# Fitting an antibody to a lytic transglycosylase

The target's only tryptophan sits in a loop at the binding site, beside helices bearing aromatic and charged side chains. The target is a bacterial lytic transglycosylase domain-containing protein, possibly one domain of it, and the binder is an antibody Fv.

Target sequence: MYNKNTSKAIFTYQASKKYSIDPKLLTILINSESSYKFTNHKLNFVKGLSGINEKIWNIPNTTILEQIHAGAYVFKHYLDRSNGDVLKALYRYKGLSKKGLRQAKLVYKIYKGE

Starting design: VH: QVQLQESGPGLVKPSETLSLTCTVSGFSISNHNLHWVRQAPGKGLEWLGVISFLGSAYYNTPFTSRLTISVDTSKNQFSLKLSSVTAADTAVYYCAREDTFSLYHWGQGTLVTVSS VL: EIVLTQSPDFQSVTPKEKVTITCRASQSVPDTLHWYQQKPDQSPKLLIKHVDQLLSGIPSRFSGSGSGTDFTLTINSLEAEDAATYYCQQGNFRSSTFGQGTKLEIK

A model of the two together, with the target as the first chain:
């Protein structure tokens, strides 16, 4: 768990169990979006600990609990869309661009222990 | 086995409150987003609202002033109350469980008739 | 609020023919678009989730496609048992909407 707050760790584990996501993977993904801290994302419509694109997703994203669960919910969507292929799901989550692919590969490398 | 079952009165008088309960088994309601959907006779499906696993309810816009969805975790039940009903509220009412926005598990539906 | 408009509203079709049902969203939506089949006096049945993911037990003659605002359900070689009403549905965490439905009958 890459959290500096017991509540953030609990919420990440709960969300991972709810959506059948490996807790390690969800932790790495959220950390890659915000380091589990308030973050001013580059794009003004991307918000919260999980970097949620609010132009696309009308999902609660205000409290810490909501922000972590939003990430799990959106990532589960992309896992389902990608037939469980983790790298493809990360790519869709990060965005289908050269930058998004690079970021997805980085998260994936950390997940695999490389 | 996941199951959902609607229950409540089949007949409601105009201007009164329609009250339904969905009893679930095979899962805990505190872990899922739970929906109400209705279908007037001969008409299409109409989404009414959802109560999230976080405890917040969200309603389809036309119903925001009349609809309440609530949960009773101790009974593994969630409920619908629709106030000030008219004949236009006559419908089969379904409860359903969400899996990532899709509604895979449905109750069998219960007909509620609004009539004098 | 998002409106889903299906086309056609009704179609009478011959067995073995290909049937295409469209669903148009009033604005671009994520790939959280799903298709349901409903037979008379039954609850809706999920056929396809996330645009194109066929549920287990659903015949392979059903398929889905699309993105953004335009989505399609295809029945490749219609069977008599496919006579039903079909709905698209789009949801996000706080809201959901159904298309008005497409009724298929067998000639």
């Amino acid at each position: 768990m890459y959290n500096k707050n017991t509540s953030k760790a609990i919420f990440t584990y709960q969300a991972s169990k709810k959506y059948s996501i490996d807790p390690k993977l969800l932790t790495i993904l959220i950390n890659s979006e915000s380091s589990y801290k308030f973050t001013n994302h580059k794009l003004n419509f991307v918000k919260g600990l999980s970097g949620i694109n609010e132009k696309i997703w009308n999902i609660p994203n205000t409290t810490i609990l909501e922000q972590i669960h939003a990430g799990a919910y959106v990532f589960k969507h992309y896992l389902d869309r990608s037939n469980g292929d983790v790298l493809k799901a990360l790519y869709r989550y990060k965005g289908l661009s050269k930058k998004g692919l690079r970021q997805a590969k980085l998260v994936y490398k950390i997940y695999k222990g490389e | 086995q996941v199951q959902l079952q609607e229950s409540g009165p089949g007949l409601v008088k105009p201007s009164e409150t329609l009250s339904l309960t969905c009893t679930v088994s095979g899962f805990s309601i505190s872990n899922h987003n739970l929906h109400w959907v209705r279908q007037a006779p001969g008409k299409g499906l109409e989404w009414l609202g959802v109560i999230s696993f976080l405890g917040s309810a969200y309603y389809n816009t036309p119903f925001t002033s009349r609809l309440t969805i609530s949960v009773d975790t101790s009974k593994n039940q969630f409920s619908l109350k629709l106030s000030s009903v008219t004949a236009a509220d006559t419908a089969v009412y379904y409860c359903a469980r969400e899996d990532t926005f899709s509604l895979y598990h449905w109750g069998q539906g219960t007909l509620v008739t609004v009539s004098s | 609020e998002i409106v889903l408009t299906q086309s056609p509203d009704f179609q009478s079709v011959t067995p073995k023919e290909k049937v295409t049902i469209t669903c148009r969203a009033s604005q671009s939506v994520p790939d959280t678009l799903h298709w349901y089949q409903q037979k008379p006096d039954q609850s809706p049945k999920l056929l396809i989730k996330h645009v194109d993911q066929l549920l287990s037990g659903i015949p392979s003659r059903f398929s889905g496609s699309g993105s953004g605002t335009d989505f399609t359900l295809t029945i490749n070689s219609l069977e008599a048992e496919d006579a039903a009403t079909y709905y698209c549905q789009q949801g996000n965490f706080r809201s959901s909407t159904f298309g008005q439905g497409t009724k298929l009958e067998i000639k």

All structures and effects on binding here are a prediction model's presumably reasonable guesses, not measurements.

Numbering runs sequentially along each chain, without an antibody scheme. Binder residues are marked heavy or light, and unmarked residues are the target's. Each mutant is built from and compared with the reference, the best design so far.

## 1. Heavy T100A, light F93M

What happens when heavy Thr100, grazing Lys76 and Asp80, becomes alanine, and light Phe93, against Ile59, Pro60 and Tyr73, becomes methionine?

The mutant comes out behind in the prediction. No reliable pose emerges, so contacts cannot explain the result.

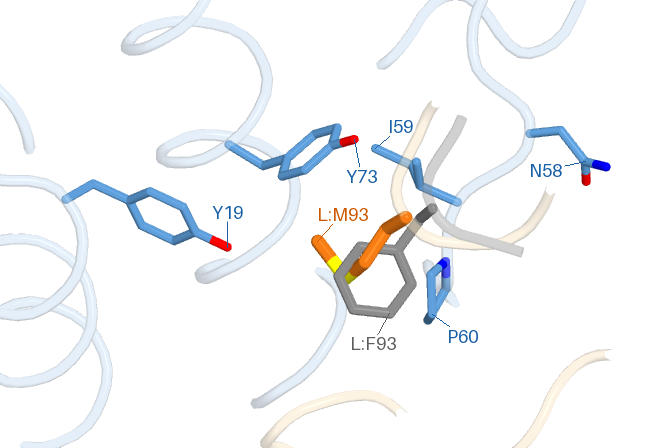
Light F93M near Ile59, Pro60 and Tyr73, with the old side chain gray, the new one orange and target residues blue. Dashes in these pictures mark polar contacts in a single prediction; the text counts only contacts that most of the models share.

## 2. Light D31G

Light Asp31 forms a salt bridge with Arg81; what does removing its side chain do?

The mutation is predicted to be beneficial and enters the reference. Glycine only brushes His77 and Arg81, and light Asp52 also loses its bridge to Arg81. However, the light Pro30 backbone now hydrogen-bonds to both target residues, perhaps because glycine lets the loop settle differently.

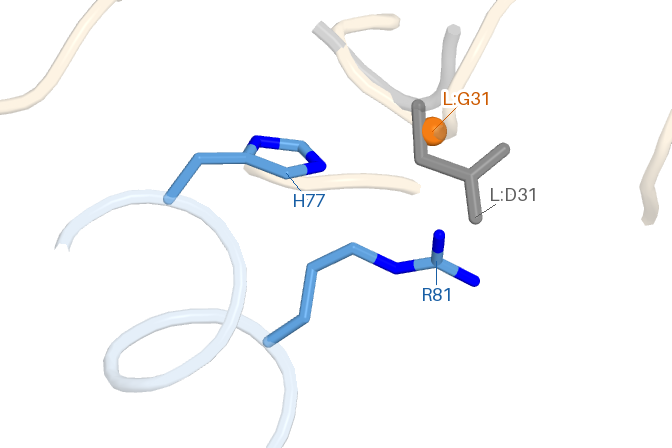
Light D31G beside His77 and Arg81.

## 3. Heavy F53L, light G31D

What if heavy Phe53, resting on Lys18 and His69, becomes leucine, while light Gly31, skimming His77 and Arg81, reverts to aspartate?

This is a predicted gain, and the new reference. Heavy Leu53 lies against Lys18 and Tyr19, and light Asp31 regains its salt bridge. Only heavy F53L now differs from the start, so it accounts for the advance over that design; leucine may fit better beside Lys18.

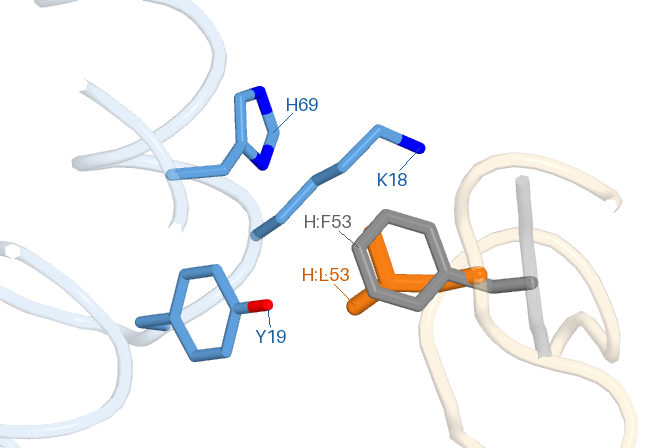
Heavy F53L with Lys18, Tyr19 and His69.

## 4. Heavy N31T, heavy N33M

Heavy Asn31 hydrogen-bonds to Lys18, and heavy Asn33 just reaches Tyr73; how do threonine and methionine compare?

The pair is computed to be unfavorable. Heavy Met33 settles against Tyr73, but heavy Thr31 scarcely meets Lys18. The missing hydrogen bond may outweigh the added packing.

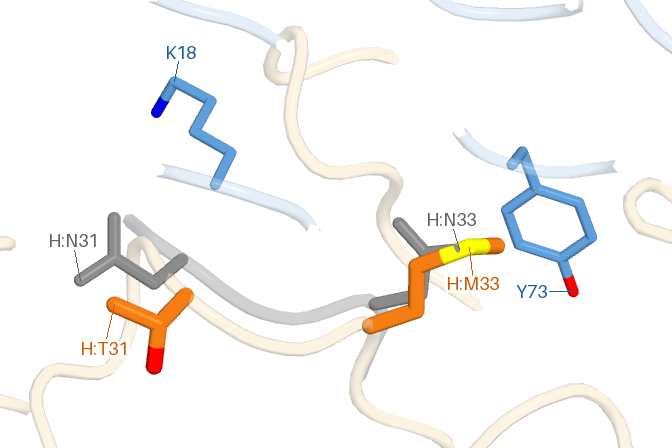
Heavy N31T and N33M with Lys18 and Tyr73.

## 5. Heavy Y58D, light D31S

What follows when aspartate replaces heavy Tyr58, which leans on Pro60, and serine replaces light Asp31, the charge partner of Arg81?

A large predicted loss follows, with no dependable pose. Since the design tolerates glycine at light 31, losing the ring at heavy 58 is the likelier cause, though neither mutation is tested alone.

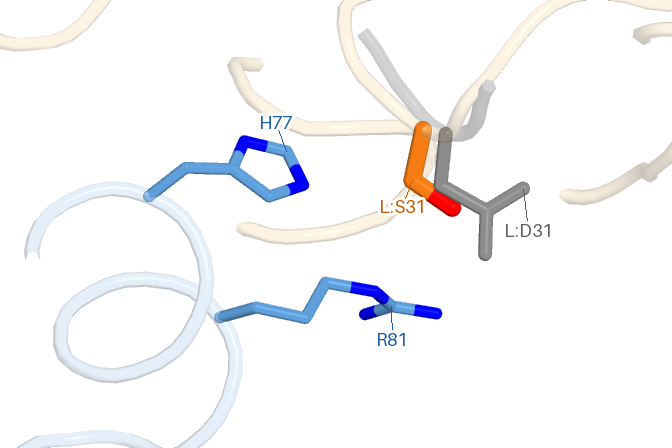
Light D31S near His77 and Arg81.

## 6. Heavy L53G

Heavy Leu53 contacts Lys18 and Tyr19; how does glycine fare there?

It is predicted to destabilize the complex severely, and the binder cannot be placed with confidence. This position probably needs a hydrophobic side chain to cover the lysine's hydrocarbon stem and nearby rings.

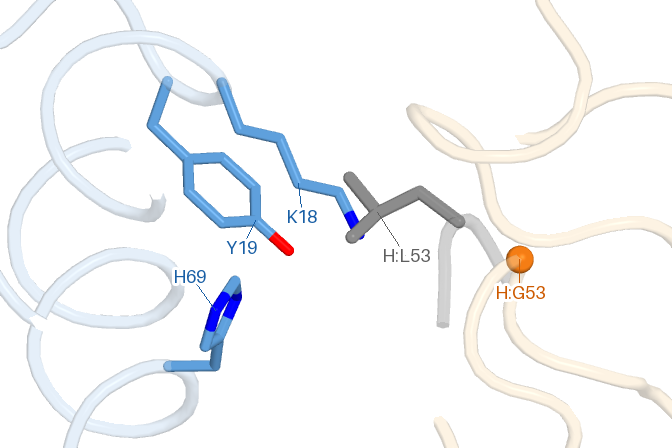
Heavy L53G beside Lys18, Tyr19 and His69.

## 7. Light R94Y

What does tyrosine do in place of light Arg94, which hydrogen-bonds to Asn58 and touches Pro60?

It comes out behind in the prediction. Tyrosine keeps the backbone pairing with Asn58 and adds contacts with Ile59, but loses the bond to the Asn58 side chain. A bulky, largely nonpolar group may suit this spot poorly.

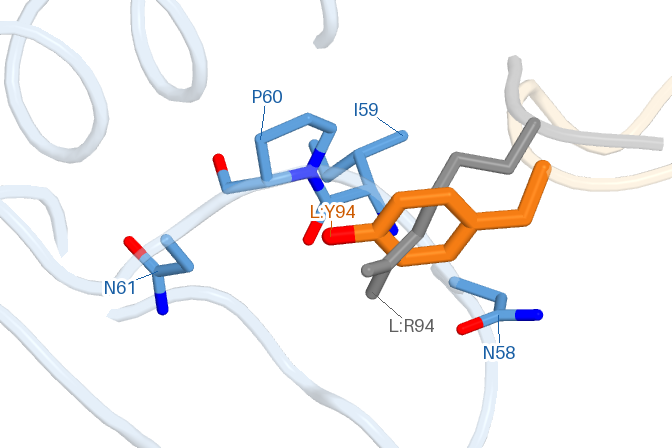
Light R94Y along Asn58, Ile59 and Pro60.

## 8. Heavy S56R, light N92T

Heavy Ser56 has no steady partner, while light Asn92 touches Trp57 and bonds to the Ile56 and Asn58 backbones; what comes of changing both?

The combination is predicted to be deleterious. Heavy Arg56 merely grazes Glu66, and light Thr92 retains only packing against Asn58. Threonine may lack the reach to replace the amide's hydrogen bonds.

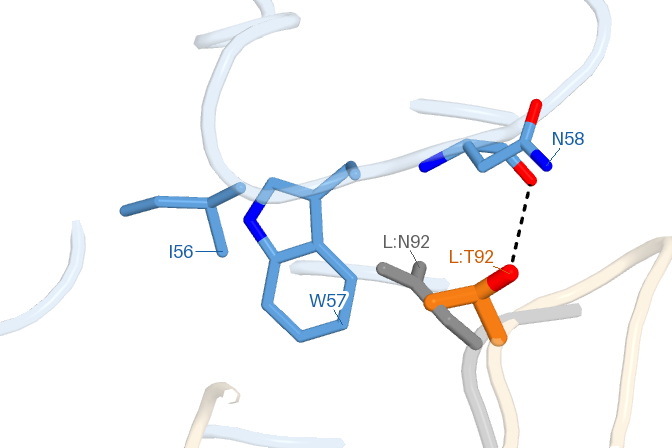
Light N92T with Ile56, Trp57 and Asn58.

## 9. Heavy L54H, light H50D

What if heavy Leu54, against Leu65 and His69, becomes histidine, and light His50, against His77, Asp80 and Arg81, becomes aspartate?

The mutant falls far behind in the prediction. Heavy His54 meets Glu66 and His69, and several heavy-chain contacts with Lys18 disappear. Light Asp50 bonds to His77 but lies near the negatively charged Asp80. Repulsion, the loosened hold on Lys18, or both could be responsible.

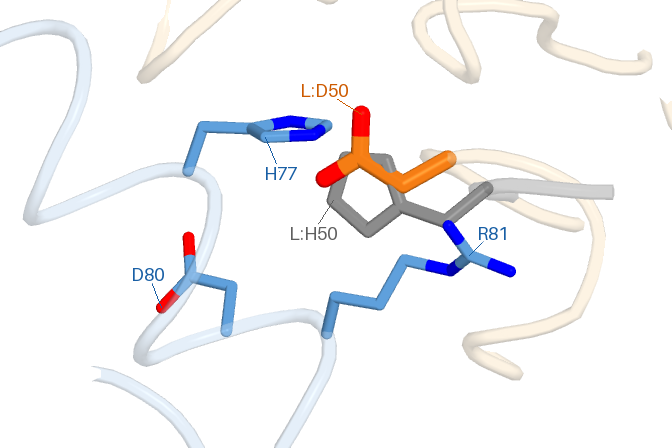
Light H50D facing His77, Asp80 and Arg81.

## 10. Heavy S102Y, light F93Y

How do tyrosines fare at heavy Ser102, which has no lasting contact, and light Phe93, which touches Ile59, Pro60 and Tyr73?

Together they are predicted to stabilize the complex, and both join the reference. Light Tyr93 keeps the same partners, and heavy Tyr102 brushes Asp80. Asp80 gains a salt bridge from light Lys49 and trades a hydrogen bond with heavy Thr100 for one with light His50. The benefit may be indirect, and neither mutation can be credited alone.

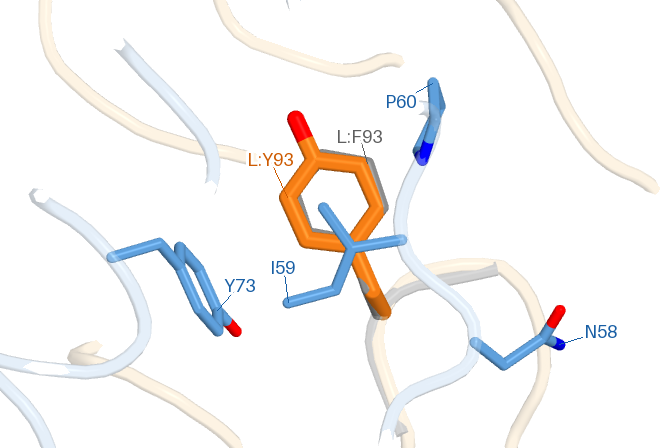
Light F93Y against Ile59, Pro60 and Tyr73.

## 11. Heavy T100W, light R94L

Heavy Thr100 now rests on Tyr73, Lys76 and His77, and light Arg94 bonds to Asn58; what do more hydrophobic replacements bring?

They bring a predicted loss. Heavy Trp100 reaches Tyr19 and Asp80 but leaves Tyr73, while light Leu94 touches the loop without hydrogen bonds. Extra nonpolar surface may not repay those losses.

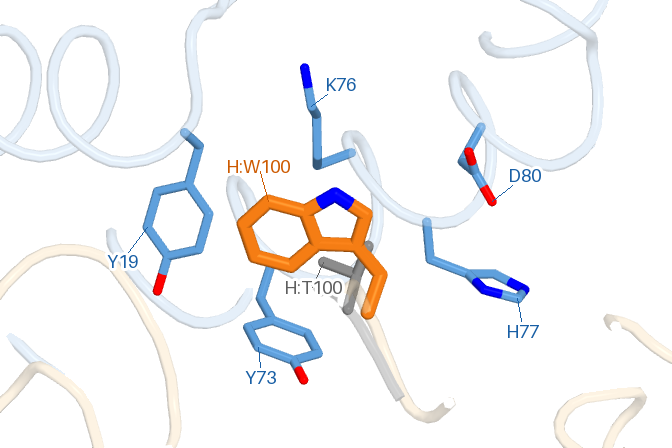
Heavy T100W among Tyr19, Tyr73, Lys76, His77 and Asp80.

## 12. Light K49Y, light S95T

What happens when framework residue light Lys49, salt-bridged to Asp80, becomes tyrosine, and light Ser95, grazing Asn58, becomes threonine?

The result is computed to be strongly unfavorable. Light Tyr49 finds no steady partner, and light Thr95 still only skims Asn58. The lost bridge may contribute, along with hydrogen bonds lost from light Asp31 and light Gln53.

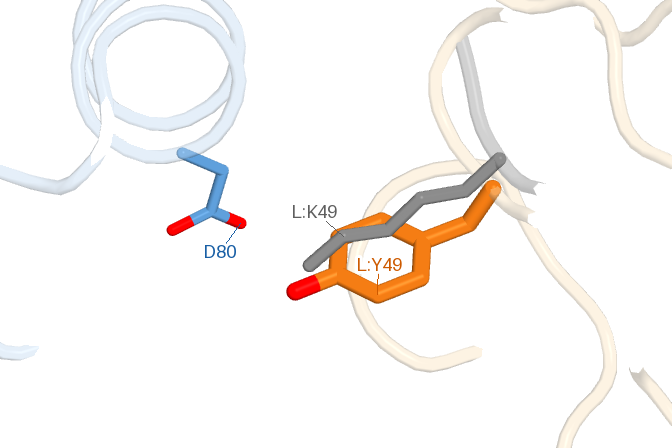
Light K49Y near Asp80.

## 13. Light P30L, light S95T

What if the same threonine beside Asn58 comes with leucine in place of light Pro30, which sits against Ile56 and Trp57?

This pairing is predicted to be deleterious. Light Leu30 keeps Ile56 but loses Trp57, and light Thr95 makes no lasting contact. Proline's rigid ring may suit the tryptophan, although the threonine could share the blame.

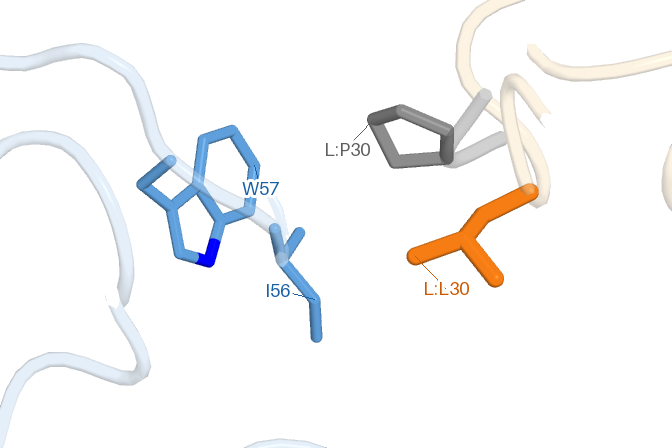
Light P30L beside Ile56 and Trp57.

## 14. Heavy E98D

Heavy Glu98 hydrogen-bonds to Tyr73; does the length of this acid matter?

Shortening it is predicted to be neutral, so the reference stays. Heavy Asp98 makes the same bond, suggesting that either carboxylate can reach the tyrosine.

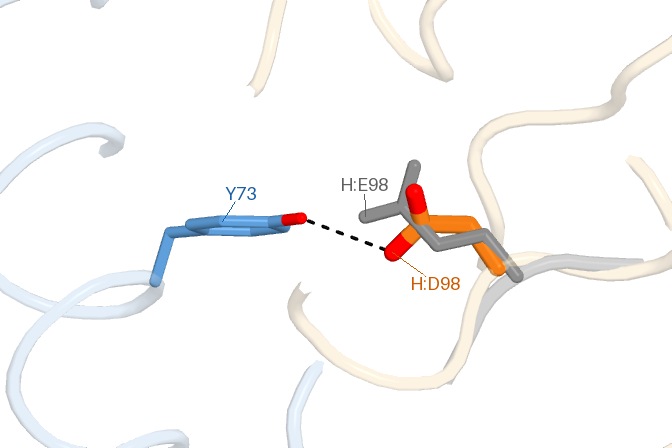
Heavy E98D with Tyr73.

## 15. Light H50W, light R94T

Light His50 contacts His77, Asp80 and Arg81, and light Arg94 holds Asn58 and Pro60; how do tryptophan and threonine compare?

They come out about level in the prediction and are not kept. Light Trp50 covers the same residues, and light Thr94 bonds to the Asn58 backbone. New hydrogen bonds, including one to His77, may offset the lost bridge between light Lys49 and Asp80.

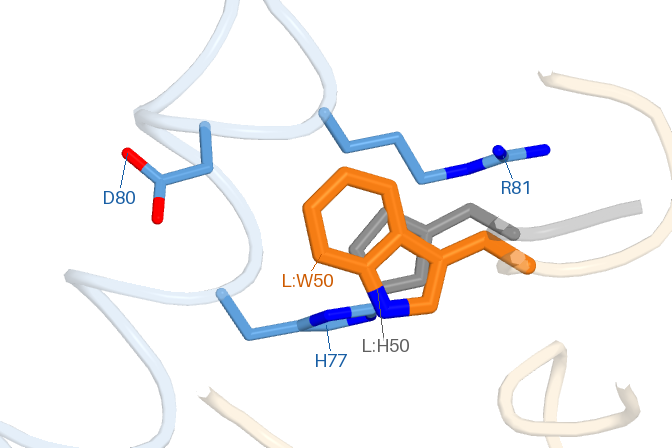
Light H50W against His77, Asp80 and Arg81.

## 16. Light P30D, light Y93H

What do more polar residues do at light Pro30, on Ile56 and Trp57, and light Tyr93, on Ile59, Pro60 and Tyr73?

The predicted loss is large, and no trustworthy pose remains. Both positions face mostly hydrophobic surface, where burying polar groups is plausibly costly.

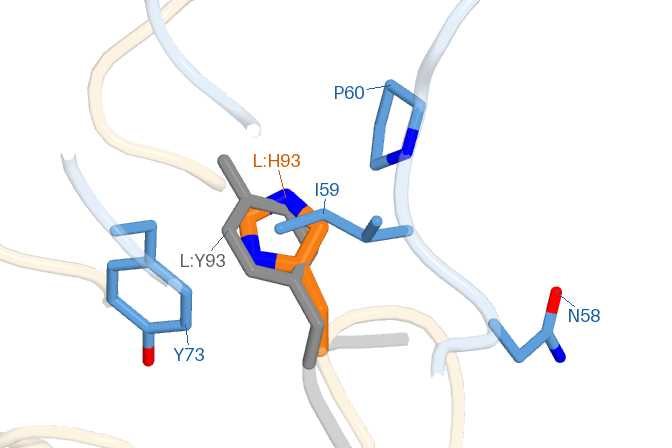
Light Y93H near Ile59, Pro60 and Tyr73.

## 17. Heavy Y58F

Heavy Tyr58 now only grazes Pro60; what does deleting its hydroxyl do?

The mutation is predicted to be neutral, and the reference stands. Heavy Phe58 rests on Pro60, suggesting that the ring suffices.

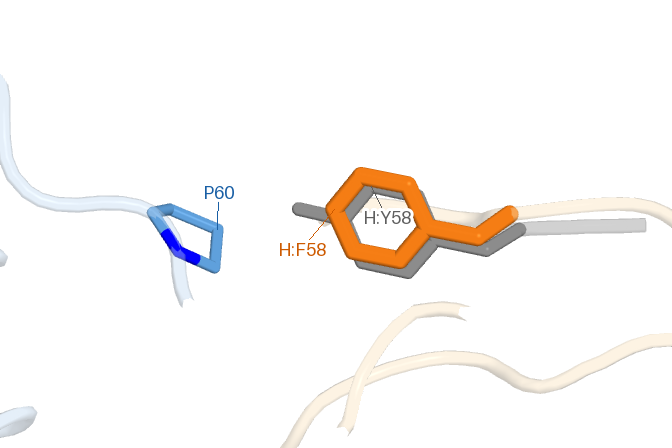
Heavy Y58F beside Pro60.

## 18. Light L54S, light N92I

What if light Leu54, without a steady partner, becomes serine, and light Asn92, bonded to the Ile56 and Asn58 backbones, becomes isoleucine?

The mutant is computed to be unfavorable. Light Ser54 stays out of contact, while light Ile92 touches Trp57 and Asn58 without the hydrogen bonds. Their loss is the likely cause, as with threonine, though neither replacement is tested alone.

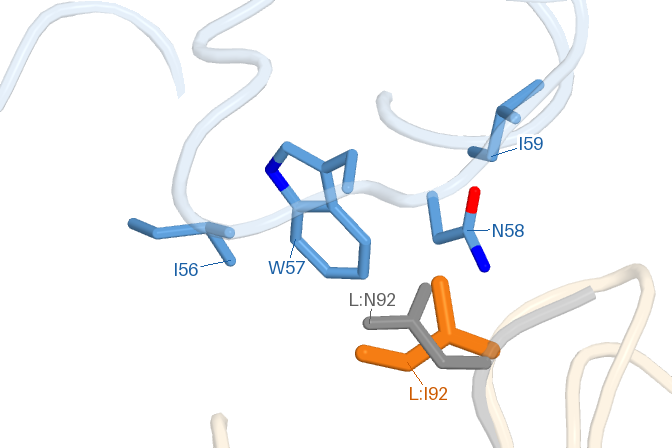
Light N92I along Ile56, Trp57 and Asn58.

## What this target wants from a binder

The best design is mutant 10, carrying heavy F53L, heavy S102Y and light F93Y. It comes out far ahead of the start in the prediction, with a confidently modelled interface.

Final design: VH: QVQLQESGPGLVKPSETLSLTCTVSGFSISNHNLHWVRQAPGKGLEWLGVISLLGSAYYNTPFTSRLTISVDTSKNQFSLKLSSVTAADTAVYYCAREDTFYLYHWGQGTLVTVSS VL: EIVLTQSPDFQSVTPKEKVTITCRASQSVPDTLHWYQQKPDQSPKLLIKHVDQLLSGIPSRFSGSGSGTDFTLTINSLEAEDAATYYCQQGNYRSSTFGQGTKLEIK

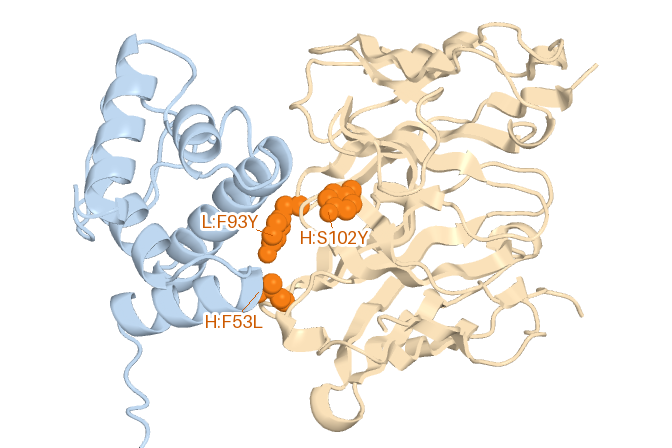
The final complex, with the target pale blue, the binder pale orange and side chains that differ from the start as orange spheres.

Along the Trp57 loop, the predictions favor proline at light 30, asparagine at light 92 to bond to the target backbone, and phenylalanine or tyrosine at light 93. Light 94 appears to prefer a polar partner for Asn58, and heavy 58 an aromatic ring near Pro60. Heavy Phe101, never varied, spans Trp57, Tyr73 and His77.

On the helices, they favor leucine at heavy 53, a hydrogen bond from heavy Asn31 to Lys18, and either acid at heavy 98 for Tyr73. In the final model, light Lys49 complements Asp80, light Asp31 and light Asp52 complement Arg81, and a ring at light 50 lies against His77. Individual salt bridges can be traded for other contacts.

The predictions argue most directly against glycine at heavy 53 and tyrosine at light 94. Paired mutations also suggest avoiding acids beside Asp80 or the hydrophobic loop residues, and avoiding extra packing that costs hydrogen bonds.